# A minibinder against an SMI1/KNR4 family protein from Vibrio nigripulchritudo

The surface that the binder covered on this SMI1/KNR4 family protein from Vibrio nigripulchritudo was built largely of loops, with contributions from helix and strand. It combined nonpolar patches with acidic side chains, histidines and exposed backbone.

Target sequence: MLGDAQVDSLHDVINVYRCYHEPTPIPVGRPTSDQIRSLEAQLNVRFHPDYVTFLRSASDVVFGSLSPVTATLPNAHTHIVSVCRRAWQDGGVPQTLIPICHDNGDFYCVNPEGEVVYWSHQTHDLTDEKWHCIAQWIQCVLIDEELDQHVC

Starting minibinder, 90 residues: HVDHPAVARELIKDRGQPSVKRRYTLDDGTELTVVATWMGPNLVFVVFTFRDLAGKREMLVAWVYIDEDARLLTMTIYRDGVEIEHLEFQ

Backbone model:
């Protein structure tokens, strides 16, 4: 019941985020449900439902200086398999955290509860930063910080 | 004022990561932050963010094609989704 209200908010924020999409010489593409299941199997994880919504509806958006993980460009350094292996194997990020966006050696990650946390490669640990859901993270980080705006 | 290809070349040398960020202070005190993201082995997305001393912010994005030796082939620069420059290199 509470999850349904957050899903509606997530779709609203994604619709806003898509308005900033930059022209691209090669389309990034959005994964199908079958492609997402295949990635989950390949990585031996279960993605949080809100992150599945982000992948299905927003992972093709190209905007700003952060590097959100992509699901459909297997040769990109931003591809989810490459990023997860780098974060977990090289970065020491716990496998309970799914990296969703790269920031100059650091990672925004989604935890099992659907919150977004920030991993610092400098300390090899989480910072105090937290966003209570992916919708908040999109609004505050992917949109507002990139545009130097304040929504709240 | 800024030599965008020269800056992009500096970041592209460090292509072992999903993205590379560098920060520069220009002669007039403007802070320039540049991020390069590899969207493929030969395609780099570069974002230039300027912040002057008054706090005014400007952003340019560029798509850069490179060869196998990481030499620039083309660079197309956009502001607010509109192409403002296209450069070809030998």
């Amino acid at each position: 019941m509470l999850g349904d209200a957050q899903v509606d908010s997530l779709h609203d924020v994604i619709n806003v985020y898509r308005c900033y999409h930059e022209p691209t010489p090669i389309p990034v593409g959005r994964p199908t449900s079958d492609q997402i299941r295949s990635l989950e199997a390949q990585l031996n994880v279960r993605f949080h439902p809100d992150y599945v919504t982000f992948l299905r509806s927003a992972s093709d958006v190209v905007f700003g200086s952060l590097s959100p993980v992509t699901a459909t460009l297997p040769n990109a350094h931003t591809h989810i398999v490459s990023v997860c292996r780098r974060a977990w194997q090289d970065g020491g990020v716990p496998q309970t955290l799914i990296p969703i966006c790269h920031d100059n050696g650091d990672f925004y990650c989604v935890n099992p509860e659907g919150e977004v946390v920030y991993w610092s490669h400098q300390t090899h640990d989480l910072t105090d930063e937290k966003w209570h859901c992916i919708a908040q993270w999109i609004q505050c980080v992917l949109i507002d910080e990139e545009l130097d705006q304040h929504v709240c | 004022h800024v030599d965008h290809p020269a800056v992009a070349r500096e970041l592209i040398k460090d292509r072992g990561q999903p993205s590379v960020k560098r920060r520069y202070t220009l002669d007039d005190g403007t802070e320039l932050t540049v991020v390069a993201t590899w969207m493929g082995p030969n395609l780099v997305f570069v974002v230039f963010t300027f912040r002057d001393l008054a706090g005014k912010r400007e952003m340019l994005v560029a798509w850069v094609y490179i060869d196998e030796d990481a030499r620039l082939l083309t660079m197309t620069i956009y502001r607010d989704g509109v192409e403002i420059e296209h450069l070809e290199f030998q």

At the outset, the binder's loop from Gly16 to Ser19 met target His77, Arg86 and His102, while its strands lay across target residues 22 to 26 and 62 to 67. Binder Lys21 and Arg57 formed salt bridges with target Asp103 and Glu146, respectively. All structures and changes in binding described here came from computation, not measurement.

## 1. Leu43Ala

Compared with the starting design, Leu43Ala was computed to leave binding about level. Leu43, on the binder's third strand, had rested against target Ile26, whereas alanine found no lasting partner. Binder Trp63 also left target Thr24 and Pro25, and hydrogen bonds elsewhere were rearranged. This packing seemed dispensable or readily compensated, and the substitution was not kept.

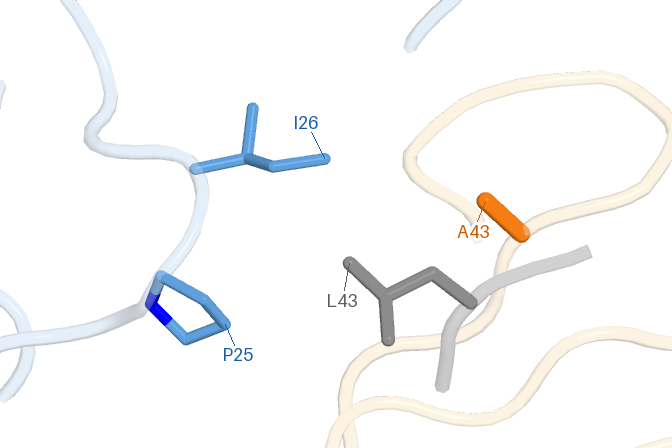
Leu43Ala beside target Pro25 and Ile26, with the old side chain in gray, the new one in orange and target residues in blue. Each close-up shows one of several predicted models, with close polar atoms joined by dashes; the text counts only contacts that most of the models share.

## 2. Val20Lys

The predicted binding outlook for Val20Lys was negative. Valine and lysine alike only grazed target Asn104 from the first strand, but the adjoining binder loop lost its hydrogen bonds to target Arg86 and His102 and its packing against His77. The long, charged side chain may have unsettled that loop indirectly. Valine stayed.

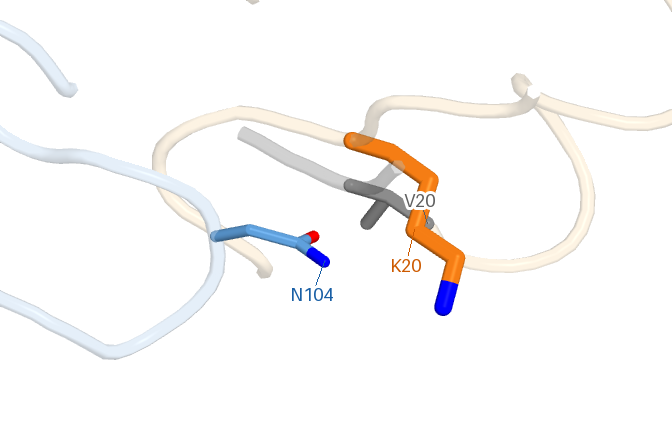
Val20Lys beside target Asn104.

## 3. Leu43Val

With Leu43Val in the binder, predicted affinity held roughly steady. Valine, although shorter than leucine, still reached target Ile26. Together with the alanine result, this suggested that nonpolar bulk mattered little here. The starting design remained the running best.

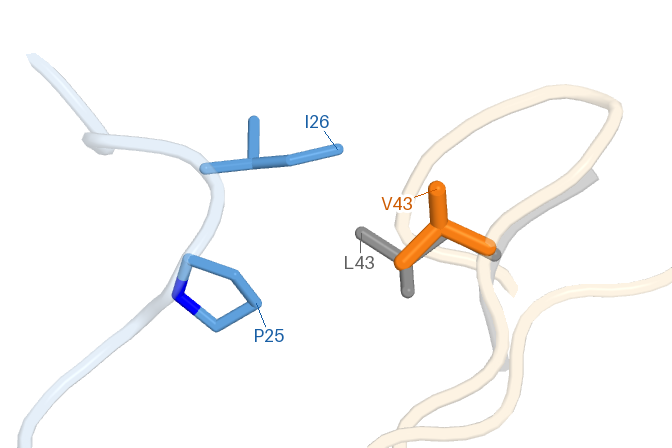
Leu43Val beside target Pro25 and Ile26.

## 4. Arg57Glu

The Arg57Glu variant was predicted to associate far less readily than the running best. Arg57, on the fourth strand, had engaged target Glu146 through a salt bridge and a hydrogen bond to its backbone. The variant could not be placed reliably on the target and was dropped. Repulsion between the new carboxylate and this acidic stretch was a plausible contributor.

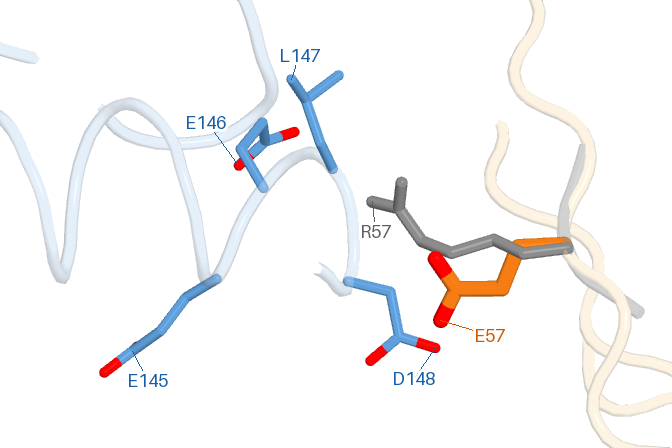
Arg57Glu, laid onto the earlier design's pose, with target Glu145, Glu146, Leu147 and Asp148.

## 5. Lys21Tyr

Under Lys21Tyr, modelled binding was far worse. From the first strand, Lys21 had paired with target Asp103, lain against Asn104 and hydrogen-bonded to that asparagine through its own backbone. No dependable arrangement of the complex emerged with tyrosine, whose rigid, neutral ring presumably could not replace a flexible, positive side chain. Lysine was retained.

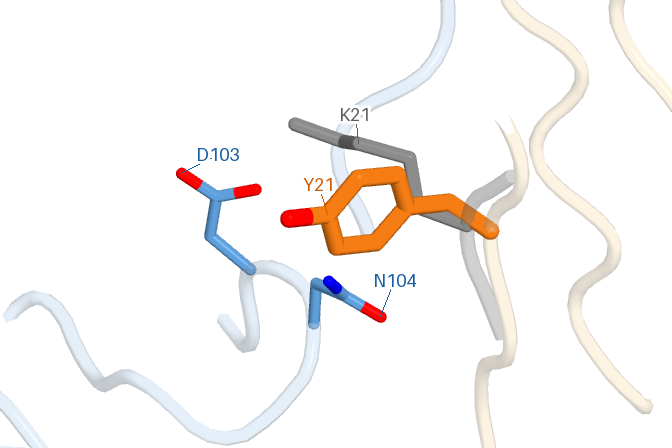
Lys21Tyr, laid onto the earlier design's pose, with target Asp103 and Asn104.

## 6. Ser19Arg

The predicted effect of Ser19Arg on binding was strongly negative. The small loop serine had hydrogen-bonded to target His102, and arginine may have been too large for that space. The variant's position on the target was too uncertain to confirm any crowding, and it was set aside.

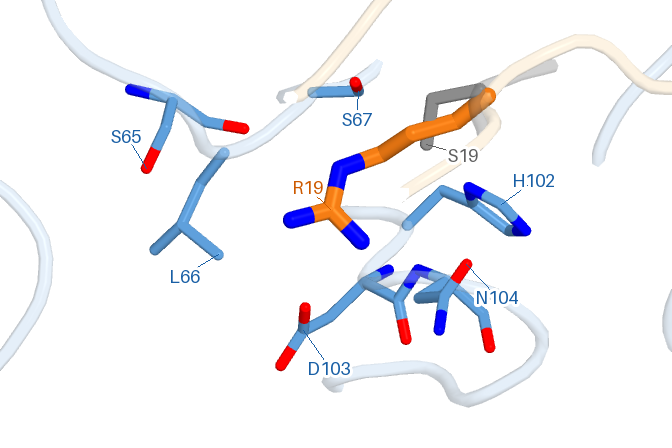
Ser19Arg, laid onto the earlier design's pose, with target Ser65 to Ser67 and His102 to Asn104.

## 7. Lys21Asn

Against the running best, Lys21Asn was computed to be highly unfavorable for binding. Like tyrosine, asparagine yielded no trustworthy bound structure. The failure of both a large and a small neutral residue suggested that lysine's charge and reach toward target Asp103 were what mattered. Lysine again stayed.

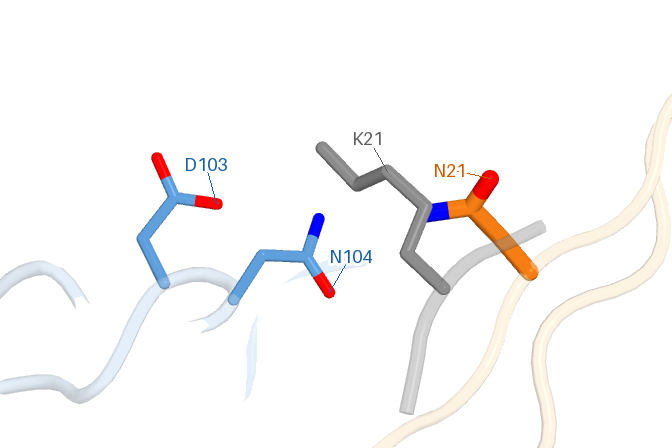
Lys21Asn beside target Asp103 and Asn104.

## 8. Phe45Val

For Phe45Val, the modelled outlook was roughly neutral. The third-strand phenylalanine had leaned on target Val62, while valine made no persistent contact. The ring therefore appeared to contribute little in this design, but removing it brought no advantage, and the running best stood.

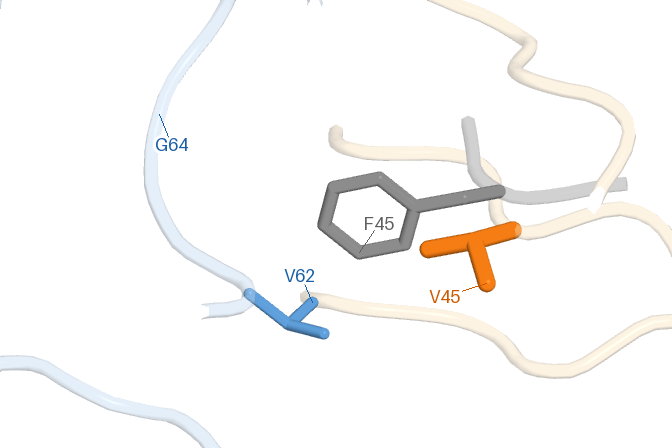
Phe45Val beside target Val62 and Gly64.

## 9. Arg57Tyr

When Arg57Tyr entered the binder, predicted affinity rose sharply, and the variant became the running best. Tyrosine gave up the salt bridge but still hydrogen-bonded to target Glu146, and it packed against Phe63, Glu146 and Leu147. An aromatic ring with a polar tip apparently suited this partly nonpolar, partly acidic site better than a positive charge did.

Changes elsewhere may have contributed. Binder Lys21 gained a hydrogen bond to the backbone of target Ser65, and binder Met39 and Thr49 settled against target Ala76 and Gly64, respectively. Meanwhile, binder Pro18 left target His77, and binder Thr37 lost its bond to target Ser67.

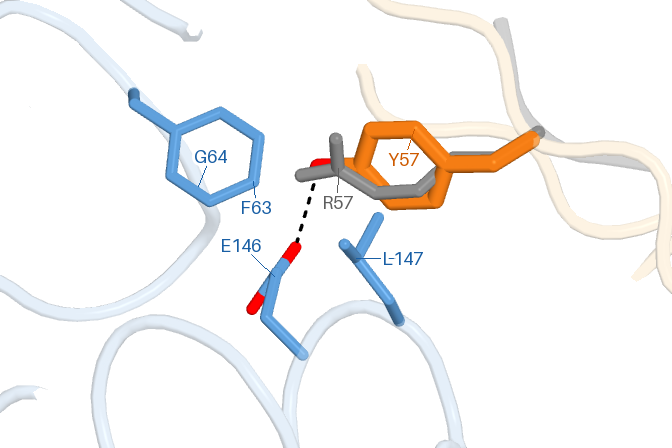
Arg57Tyr, with the old binder laid onto the new pose, beside target Phe63, Gly64, Glu146 and Leu147.

## 10. Gly40Phe

With Gly40Phe, binding was predicted to be far worse than for the new running best. The second-strand glycine had only brushed target Asn75, whereas phenylalanine packed against Ile26 and Leu73. However, binder Ser19 lost a hydrogen bond to target Ser67, and binder Lys21 and Thr33 lost their contacts with target Ser65. Accommodating the ring may have displaced the binder from more valuable interactions. Glycine was kept.

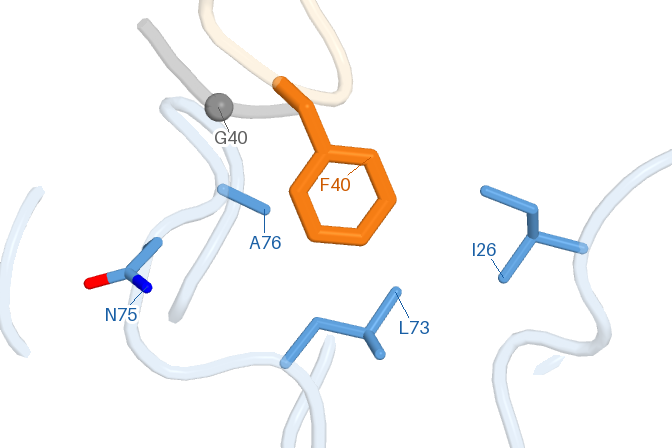
Gly40Phe among target Ile26, Leu73, Asn75 and Ala76.

## 11. Trp38Phe

The computed effect of Trp38Phe on binding was about neutral. Either aromatic residue lay against target His77 from the second strand and made the same backbone-to-backbone hydrogen bond with it. The smaller ring seemed sufficient but offered no gain, so tryptophan remained.

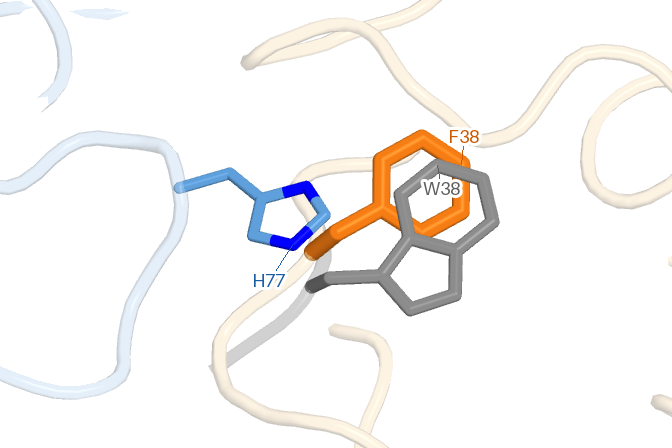
Trp38Phe beside target His77.

## 12. Ser19Gly

Relative to the running best, Ser19Gly was computed to weaken binding. Serine's hydrogen bonds to target Ser67 and His102 gave way to a backbone bond to His77. Binder Pro18 shifted from target His102 to His77, and binder Gly16 released target Arg86. Losing the hydroxyl while adding flexibility probably left the loop less well seated. The substitution was discarded.

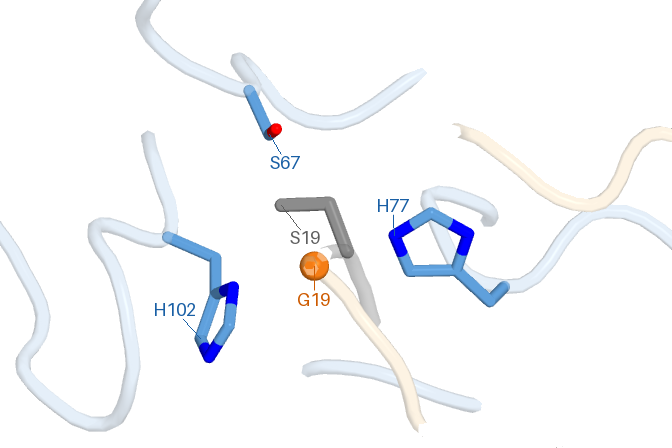
Ser19Gly among target Ser67, His77 and His102.

## 13. Tyr57Gln

The predicted outlook for Tyr57Gln was strongly negative. Tyrosine had fitted against target Phe63, Glu146 and Leu147, but the glutamine variant had no convincing placement. Because glutamine can also form hydrogen bonds, the result suggested that polarity alone could not replace the ring's broad packing surface. Tyrosine stayed.

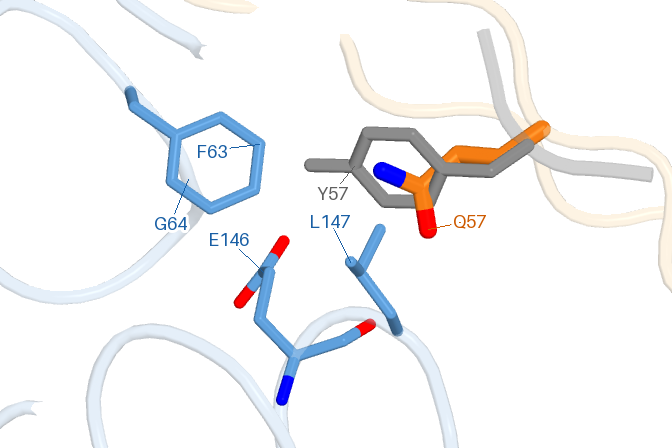
Tyr57Gln, laid onto the earlier design's pose, with target Phe63, Gly64, Glu146 and Leu147.

## 14. Gln17Pro

On introduction of Gln17Pro, expected affinity hardly moved. The loop glutamine had only skimmed the target in the running best, whereas proline rested on target Arg86. Binder Pro18 gained packing against target His77 and Thr78, but binder Gly16 lost its backbone bond to Arg86. These changes may have cancelled out, and the substitution was not carried forward.

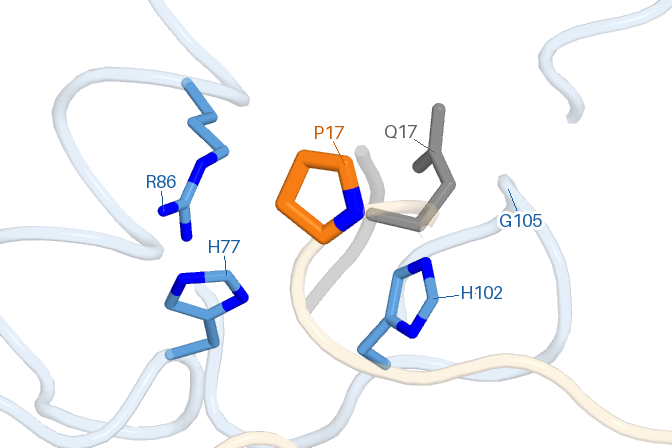
Gln17Pro among target His77, Arg86, His102 and Gly105.

## 15. Tyr57Val

The Tyr57Val variant was modelled as binding much less readily than the running best. Its bound geometry was too uncertain for contacts to be assigned. Short, branched valine presumably could neither span target Phe63 and Leu147 nor replace the hydrogen bond to Glu146, so nonpolar character alone also seemed insufficient. Tyrosine was retained.

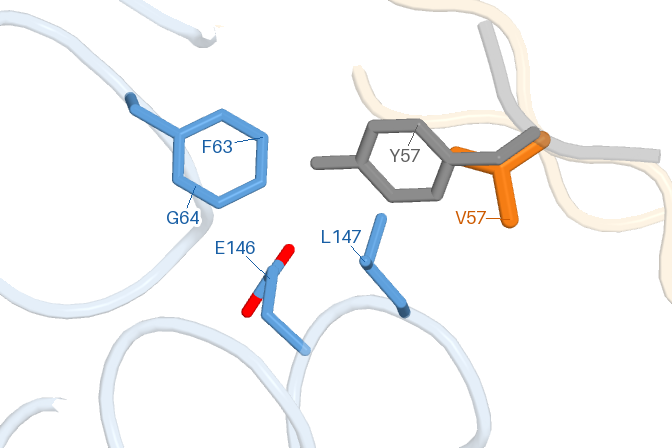
Tyr57Val beside target Phe63, Gly64, Glu146 and Leu147.

## 16. Pro18Ser

Under Pro18Ser, predicted binding was better, and the substitution joined Arg57Tyr in the running best. The loop proline had packed against target Val83, Arg86 and His102. Serine kept the His102 contact, hydrogen-bonded to Arg86 and bonded to His77 through its backbone. Binder Gln17 took over from Gly16 in bonding to target Arg86, while binder Ser19 and Thr37 lost contacts with target His102 and Thr78, respectively. Serine offers a hydroxyl and a backbone NH that proline lacks, which probably suited this polar site.

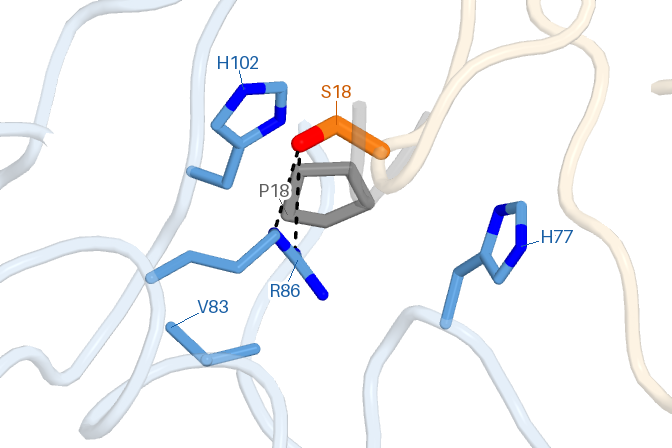
Pro18Ser among target His77, Val83, Arg86 and His102.

## 17. Ser19Thr

Ser19Thr had a negative effect on modelled binding. Threonine preserved the hydrogen bond to target Ser67 and restored the one to His102, but neighboring binder Ser18 now merely rested against target Arg86 instead of hydrogen-bonding to it. The extra methyl group may have nudged the loop into a poorer fit. Serine was kept.

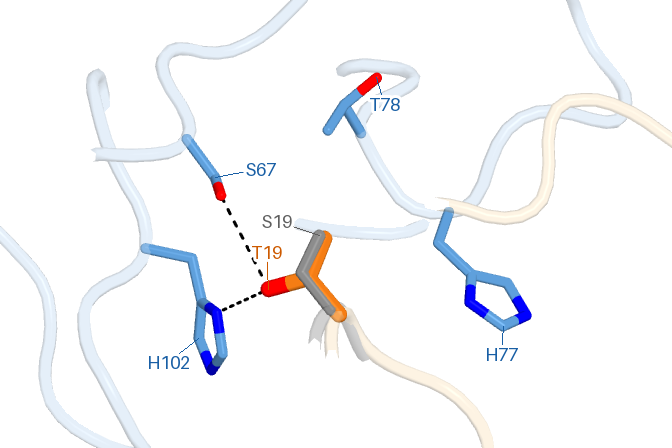
Ser19Thr among target Ser67, His77, Thr78 and His102.

## 18. Val61Thr

Set against the running best, Val61Thr left computed binding essentially flat. The fourth-strand valine had packed against target Glu22, whereas the similarly shaped but more polar threonine made only glancing contact with target Val62. The lost packing appeared to matter little, and the substitution was not adopted.

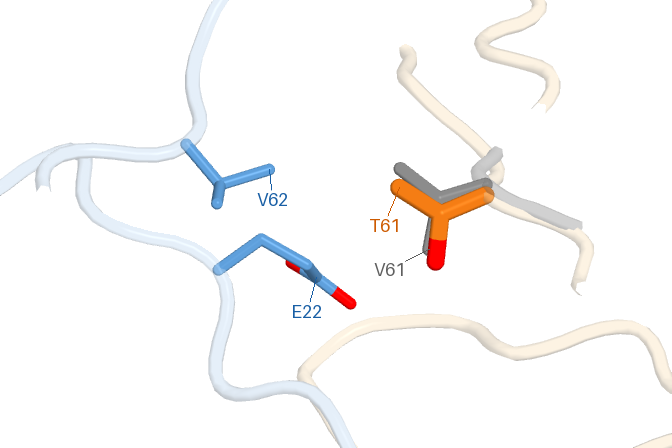
Val61Thr beside target Glu22 and Val62.

## The final design and the target's preferences

The best design overall was Pro18Ser+Arg57Tyr. It was predicted to bind far better than the starting design, and its interface was modelled with confidence.

Final sequence: HVDHPAVARELIKDRGQSSVKRRYTLDDGTELTVVATWMGPNLVFVVFTFRDLAGKYEMLVAWVYIDEDARLLTMTIYRDGVEIEHLEFQ

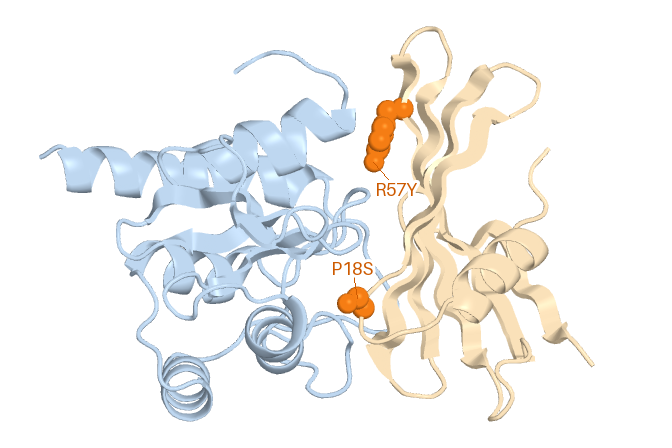
The whole final complex, with the target in pale blue, the binder in pale orange and the Pro18Ser+Arg57Tyr side chains as orange spheres.

The predictions favored an aromatic ring with a hydrogen-bonding tip at binder position 57, facing target Phe63, Glu146 and Leu147. Tyrosine far surpassed arginine there, while glutamate, glutamine and valine were strongly disfavored. At binder position 21, they favored a long, positive lysine opposite target Asp103 over either neutral replacement. In the binder loop, they favored small hydroxyl-bearing residues, with Ser18 engaging target His77, Arg86 and His102, and Ser19 engaging target Ser67.

The predictions were more tolerant along parts of the binder's sheet, where positions 38, 43 and 45 individually accepted smaller side chains and position 61 accepted threonine. They argued against enlarging or removing the side chain at binder position 19, placing lysine at 20, or replacing Gly40 with a bulky ring, whose added packing came with lost hydrogen bonds elsewhere.